The binder covered the exposed edge of a β-strand at the N-terminus of its target, along with part of a nearby helix rich in charged residues. The target was a YebG family protein from Desulfobacterales, possibly a single domain of it, and the design was a 72-residue minibinder.

Target sequence: MAVEVRYHVIRNGKEVGMYTSKKEADEHDKMLDIAEKLFVFIGKAENVDIKEDSLDELTVYLSRNREEVIRILKNIKPKMPQAKAAASGIDDDKKAEDKPGKGKKK

Starting binder: NPSSRGNYLLVEFIFDVPDHGIIRFRHRYYREYDTLDTLSERDVRAIARRLGGNLELARRMRRIVIDYLRRQ

Structure prediction before any mutation:
């Protein structure tokens, strides 16, 4: 007799994901919990008219990308893409100098 | 409160039982309550019917489920 275990994430009585790892199912469930909180919060905006289906998709996107959203909310400058160390110029110094971007002071 | 009863983790145990085929136990886990809904004796008797009336095998399968869930 063999046994296999599967974890189904259920929202409003419907399956929205299936995993063989509880950790993955928990992470999906947590993402949806956060998305629901964002849905309620953004829905309180008085001058924003967003269709319910669009708001649902937007909040899931925000929750899935919440680390980036947090950086944006803290007004942290995005890092340059790490395409290549443009070690040009006097680039014998291989320093990862992460200077503040060319922020404007305005 | 929005119906949290519609939101849960469904844990599915899939048993491949020789001569009886695939038997599934489904268990709802509600994070908000920290309480597990377990298979009732009525559910065990329904499964035993699929096992040719073998209540003892059905109870063993439920024991495996309970032991697994307690390790979580």
């Amino acid at each position: 007799m063999a046994v296999e275990v599967r974890y189904h994430v259920i929202r409003n009585g419907k399956e929205v994901g299936m995993y063989t790892s509880k950790k993955e199912a928990d992470e999906h469930d947590k993402m949806l919990d956060i998305a629901e909180k964002l849905f309620v919060f953004i829905g309180k905006a008085e001058n924003v008219d967003i269709k319910e289906d669009s708001l649902d998709e937007l909040t899931v996107y925000l929750s899935r990308n919440r680390e980036e959203v947090i950086r944006i909310l803290k007004n942290i400058k995005p890092k340059m893409p790490q395409a290549k160390a443009a070690a040009s110029g006097i680039d014998d110094d291989k320093k990862a100098e992460d200077k503040p971007g060319k922020g404007k002071k305005k | 409160n929005p119906s949290s009863r519609g939101n849960y983790l469904l844990v599915e145990f899939i048993f491949d039982v020789p001569d009886h085929g695939i038997i599934r136990f489904r268990h709802r886990y509600y994070r908000e309550y920290d309480t597990l809904d377990t298979l009732s004796e009525r559910d065990v008797r329904a499964i035993a019917r699929r096992l040719g009336g073998n209540l003892e095998l059905a109870r063993r399968m439920r024991r495996i489920v309970i032991d697994y869930l307690r390790r979580q």

The structures were all modeled, so every effect on binding described here is a prediction rather than a measurement.

At the outset, the binder's first strand ran antiparallel to the target's, with backbone hydrogen bonds from binder Tyr8, Leu10, Glu12, Ile14 and Asp16 to target Ile10, His8, Arg6, Glu4 and Ala2, respectively. Each candidate was made from the working design, the best so far, and compared with it.

The first candidate put aspartate in place of Gly6 and isoleucine in place of Leu9. The loop glycine had made backbone hydrogen bonds to target Asn12 and Gly13, and the leucine had rested on target Tyr7 and Val9. Predicted binding was stronger, and both mutations entered the working design. Asp6 kept those bonds and added packing against Asn12, while Ile9 traded Val9 for Ala25 and Asp29 on the target helix. A β-branched residue suits a strand and may have fitted better between sheet and helix, but neither mutation was tested alone.

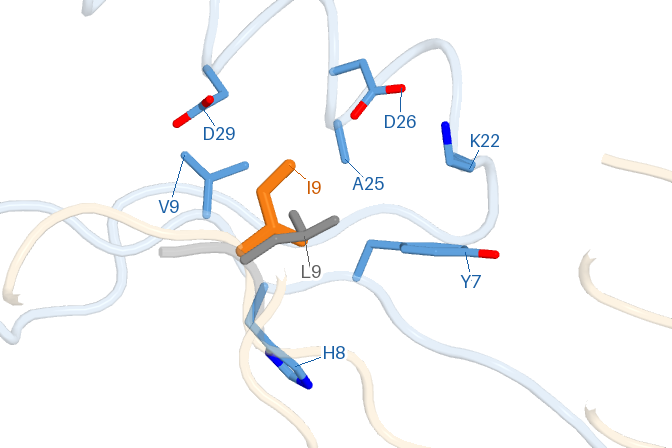
Isoleucine in place of Leu9 near target Tyr7, Val9, Ala25 and Asp29, with the old side chain gray, the new one orange and target residues blue. Each close-up shows one of several predicted models, with close polar atoms joined by dashes; only those that persist from model to model count as bonds in the text.

Next came tyrosine in place of Ser3, which had no lasting target contact, and alanine in place of Leu10, which lay against target Ile10. The candidate ranked about level and was set aside. Tyr3 found no partner, and Ala10 touched target His8 while keeping its backbone bond there, suggesting that the main chain mattered most.

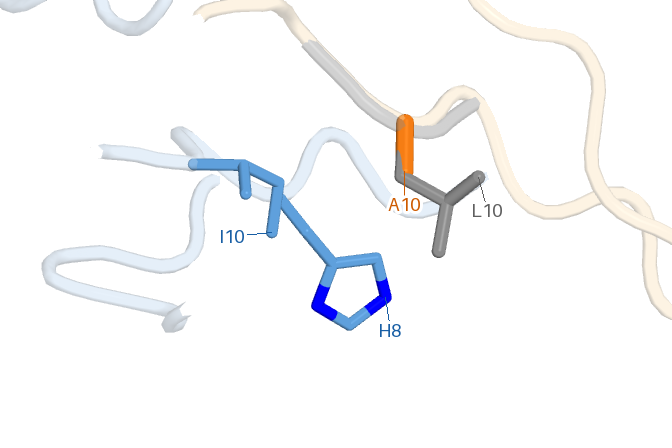
Alanine in place of Leu10, beside target His8 and Ile10.

Phenylalanine in place of Ile9 was paired with valine in place of Phe15. Ile9 had touched target Tyr7, Ala25 and Asp29, and Phe15 had covered target Met1 and Val3. Computed binding went down, and the pair was dropped. Phe9 lost Tyr7 and picked up target Val9 and Asp26, while Val15 retained its partners with a smaller side chain. Either awkward bulk at 9 or thinner hydrophobic cover at 15 could have been responsible.

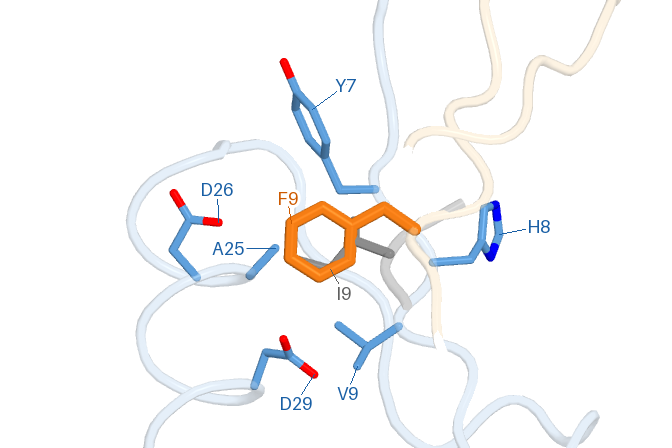
Phenylalanine in place of Ile9, among target Tyr7, Val9, Ala25, Asp26 and Asp29.

Another candidate carried isoleucine in place of Glu12 and glutamine in place of Ile14. The glutamate had hydrogen-bonded to target His8, and Ile14 had lain against target Glu4 and Arg6. The pair was predicted to be harmless but brought no gain. Ile12 packed against His8 instead, Gln14 lost the side-chain packing, and both kept their backbone bonds, which probably sufficed.

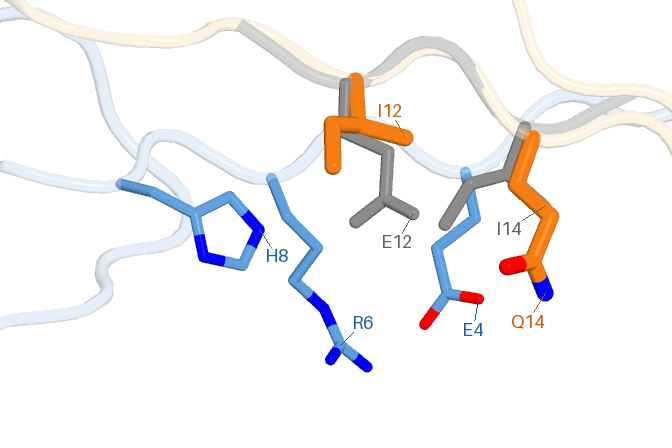
Isoleucine in place of Glu12 and glutamine in place of Ile14, opposite target Glu4, Arg6 and His8.

Leucine in place of Glu12 then changed that partner of target His8 on its own. Predicted binding stayed about the same. Leu12 held only the backbone bond to target Arg6, so the hydrogen bond to the histidine appeared dispensable.

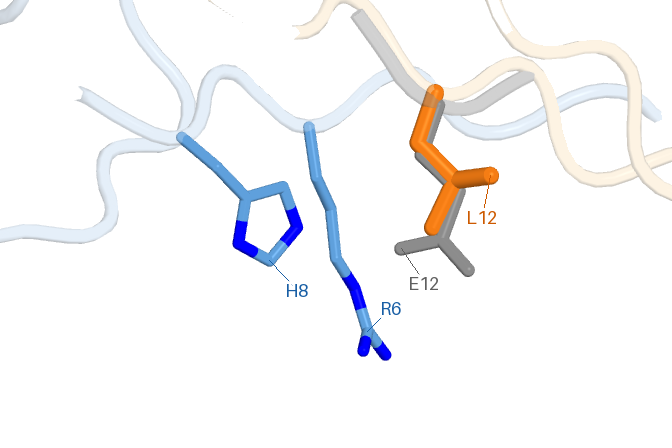
Leucine in place of Glu12, near target Arg6 and His8.

In the binder's second helix, phenylalanine went in place of Leu69, which had only grazed target Tyr7. The ranking hardly moved. The ring merely brushed target Lys22, apparently too peripheral to bury much surface.

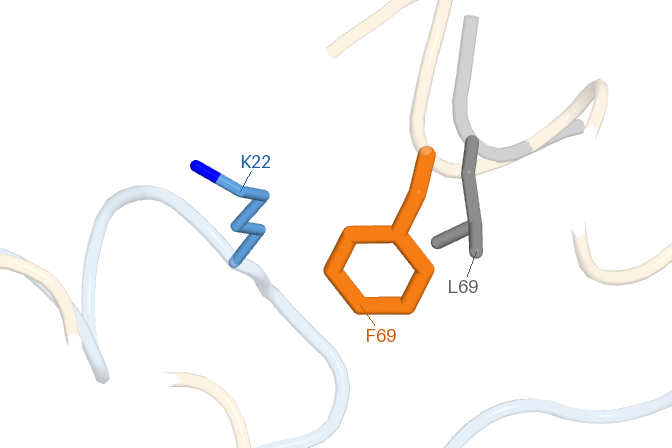
Phenylalanine in place of Leu69 near target Lys22, with the old binder superimposed on the new pose.

Alanine in place of Leu10 returned alongside asparagine in place of Glu12, altering the side chains that met target Ile10 and His8. The result was a tie by the score. Ala10 still reached Ile10, Asn12 lost the bond to His8, and the strand pairing survived, again pointing to the backbone.

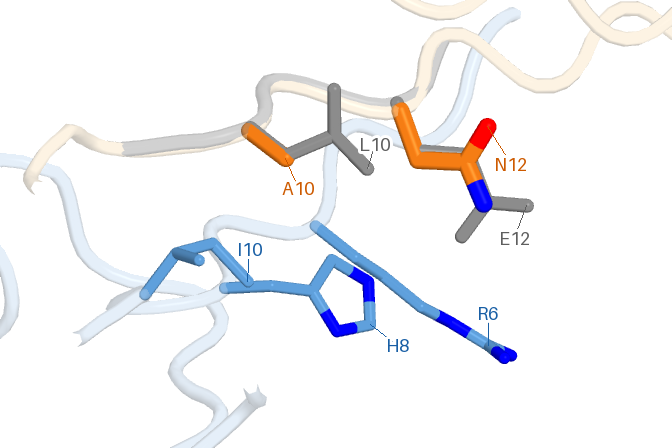
Alanine in place of Leu10 and asparagine in place of Glu12, facing target Arg6, His8 and Ile10.

Alanine in place of Glu12, the His8 partner, was then combined with glutamate in place of Arg31. From a binder loop, this arginine had formed salt bridges with target Asp29 and Asp33 and leaned on target Asp26 and Lys30. The candidate was inferior by the score and was discarded. Ala12 kept its backbone bond, but Glu31 had no stable contact at all. Since position 12 had tolerated other residues, the likelier cause was a negative charge facing an acidic patch, though the two mutations were not separated.

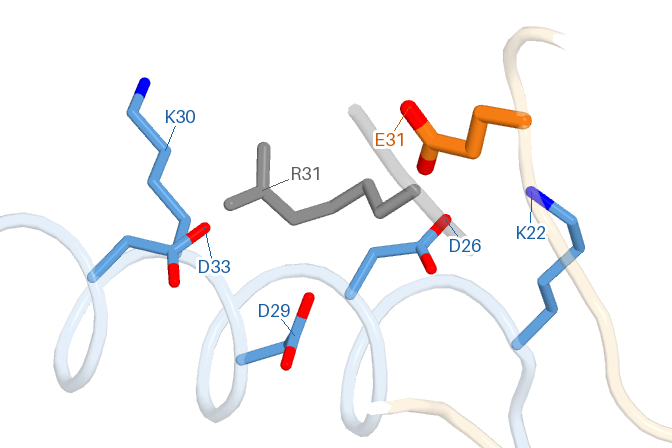
Glutamate in place of Arg31, by target Asp26, Asp29, Lys30 and Asp33.

The following candidate had phenylalanine in place of Glu12 and valine in place of Asp16. The former residue had bonded to target His8, and the latter had only skimmed target Met1 and Ala2. Computed binding was essentially unchanged. Phe12 lay against His8 and Val16 made a backbone bond to Ala2, but extra hydrophobicity on this face of the strand seemed to offer little.

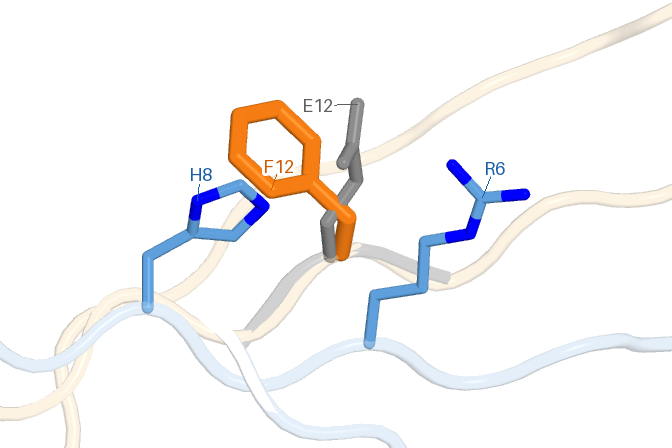
Phenylalanine in place of Glu12, next to target Arg6 and His8.

Alanine in place of Leu10, the neighbor of target Ile10, was also tried with glycine in place of Asp19, a loop residue with no regular target partner. This was predicted to be neutral. Ala10 preserved the leucine's contacts and Gly19 made none, leaving the interface much as before.

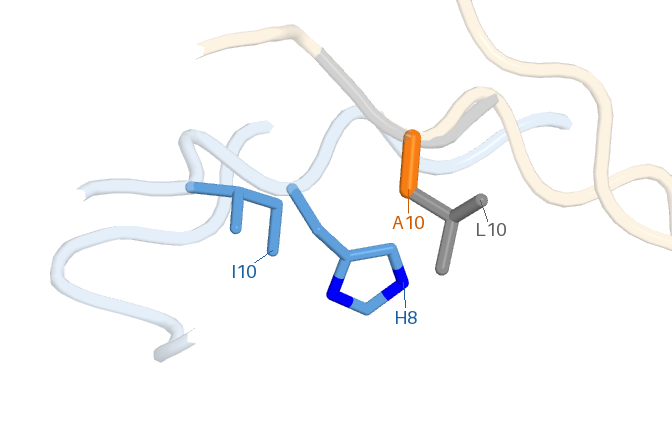
Alanine in place of Leu10, with target His8 and Ile10.

Toward the binder's C-terminus, leucine went in place of Ile64, which had touched target Val3, and lysine in place of Gln72, which had touched target Lys22. The candidate ranked neither higher nor lower. Leu64 only grazed target Met1 and Lys72 had no persistent contact, so the original contacts probably contributed little.

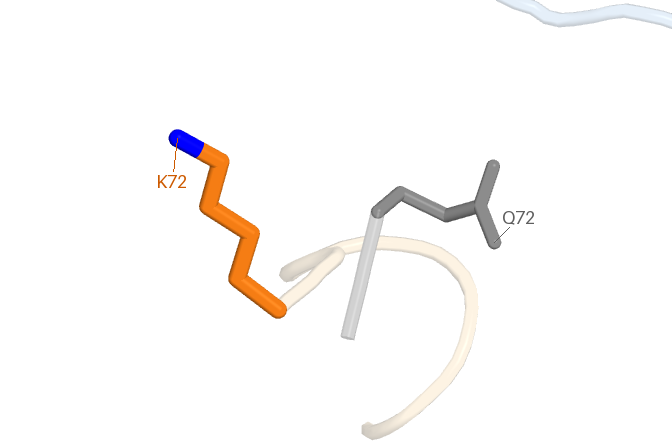
Lysine in place of Gln72, with the old binder superimposed on the new pose and no target residue close enough to draw.

Tyrosine in place of Asp6 revisited the loop position that bonded to target Asn12 and Gly13. Predicted binding held steady. Tyr6 reproduced both the backbone bonds and the packing on Asn12, implying that a negative charge was unnecessary there.

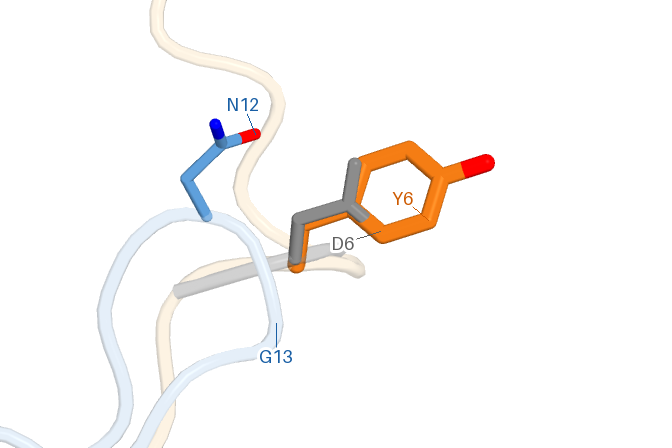
Tyrosine in place of Asp6, beside target Asn12 and Gly13.

Lysine in place of Arg31 came with glutamate in place of Tyr68. The arginine had bridged target Asp29 and Asp33, and the tyrosine had rested on target Val3 and Val5. Together the mutations were predicted to be harmless, without improving on the working design. Lys31 maintained the salt bridges, despite nearing target Arg11, and Glu68 touched Val5 and hydrogen-bonded to target Tyr7. Set against the glutamate at 31, this suggested that positive charge was what that position needed.

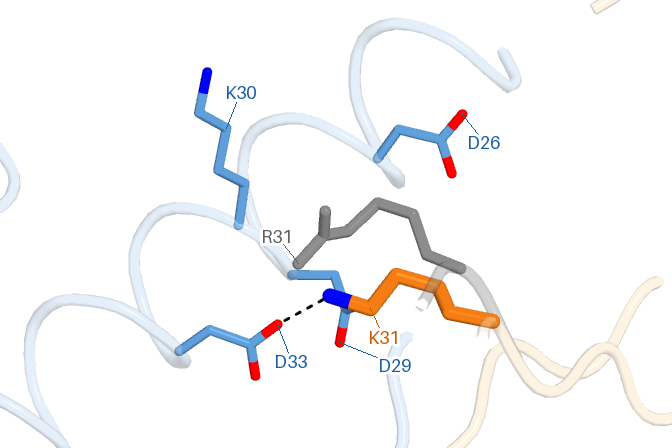
Lysine in place of Arg31, near target Asp26, Asp29, Lys30 and Asp33.

Serine in place of Val65 changed a second-helix residue that had no sustained contact with the target. The mutation was predicted to be helpful and joined the working design. Ser65 made no steady contact either. Elsewhere, binder Asp16 regained its backbone bond to target Ala2 and binder Ile9 reached target Asp26, while binder Tyr29 left target Lys22. Similar shifts had accompanied ties, so the contacts did not explain the gain.

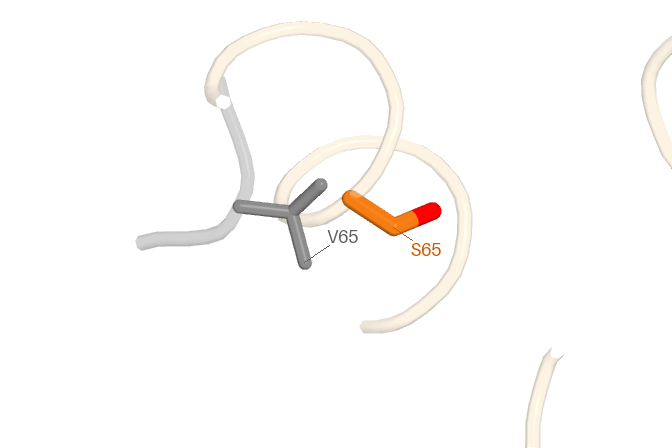
Serine in place of Val65, with no target residue close enough to draw.

On that background, tyrosine went in place of His20 and lysine in place of Glu32. The histidine had no steady partner, whereas the glutamate had paired with target Lys37 while sitting near target Asp33. Computed binding barely changed, and neither mutation was kept. Tyr20 stayed out of contact, and Lys32 now lay near Lys37, perhaps just exchanging one repulsion for another.

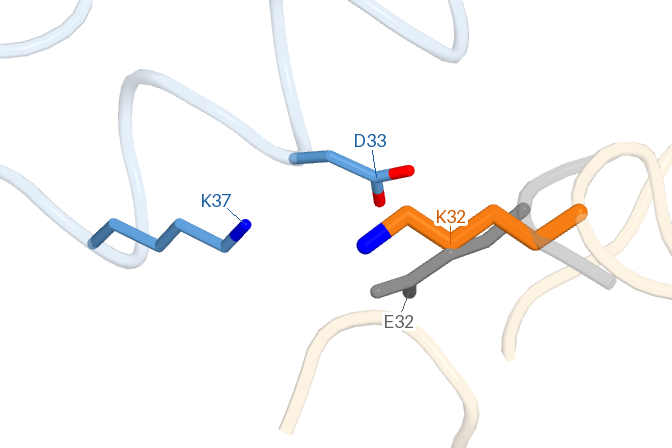
Lysine in place of Glu32, near target Asp33 and Lys37.

Methionine in place of His27, in the binder's second strand, was combined with glutamate in place of Asp43, in its first helix. Neither old residue had consistently touched the target. The candidate ranked higher, and both mutations were retained. The new side chains also lacked steady contacts, although binder Tyr29 and Leu69 now met target Lys22 and binder Leu57 met target Met1. An indirect effect through the binder's fold was plausible, since glutamate favors helices more than aspartate does, but neither mutation could be singled out.

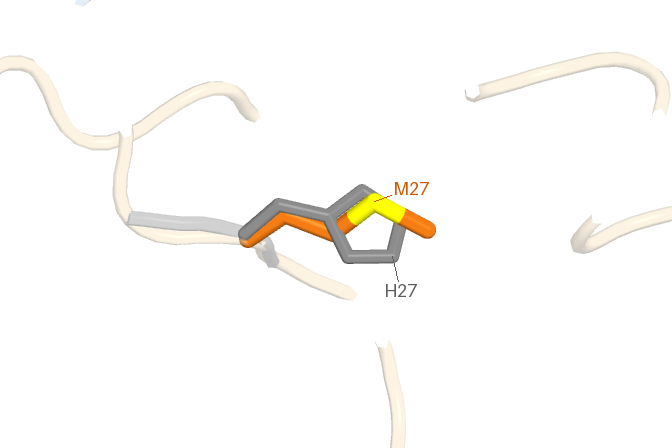
Methionine in place of His27, with no target residue close enough to draw.

That candidate was the best overall, carrying Asp6, Ile9, Met27, Glu43 and Ser65. It ranked far higher than the starting binder, and its interface was predicted with confidence.

Final binder: NPSSRDNYILVEFIFDVPDHGIIRFRMRYYREYDTLDTLSEREVRAIARRLGGNLELARRMRRISIDYLRRQ

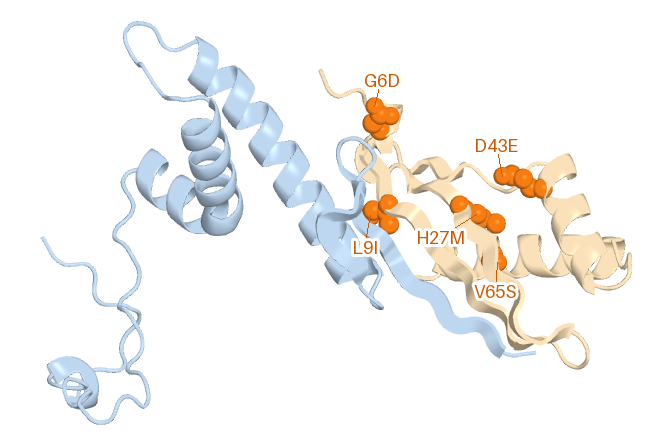
The final complex, with the target pale blue, the binder pale orange and side chains that differ from the start as orange spheres.

For this target, the predictions favored an unbroken backbone pairing from binder positions 6 to 16, along target Gly13 to Ala2. Side chains at 6, 10 and 12 could vary considerably, and 14 and 16 each accepted a substitute. The opposite face was hydrophobic in the best design: Ile9 between target Tyr7 and the helix, Val11 on Tyr7, Phe13 on Val5, Phe15 on Met1 and Val3, and Val17 on Met1, although only 9 and 15 were varied.

The models also favored arginine or lysine at binder position 31, facing target Asp29 and Asp33, and, for unclear reasons, serine at 65 and the Met27 and Glu43 pair outside the contact surface. They argued against enlarging position 9 while shrinking 15 and, by inference from a double mutation, against an acidic residue at 31.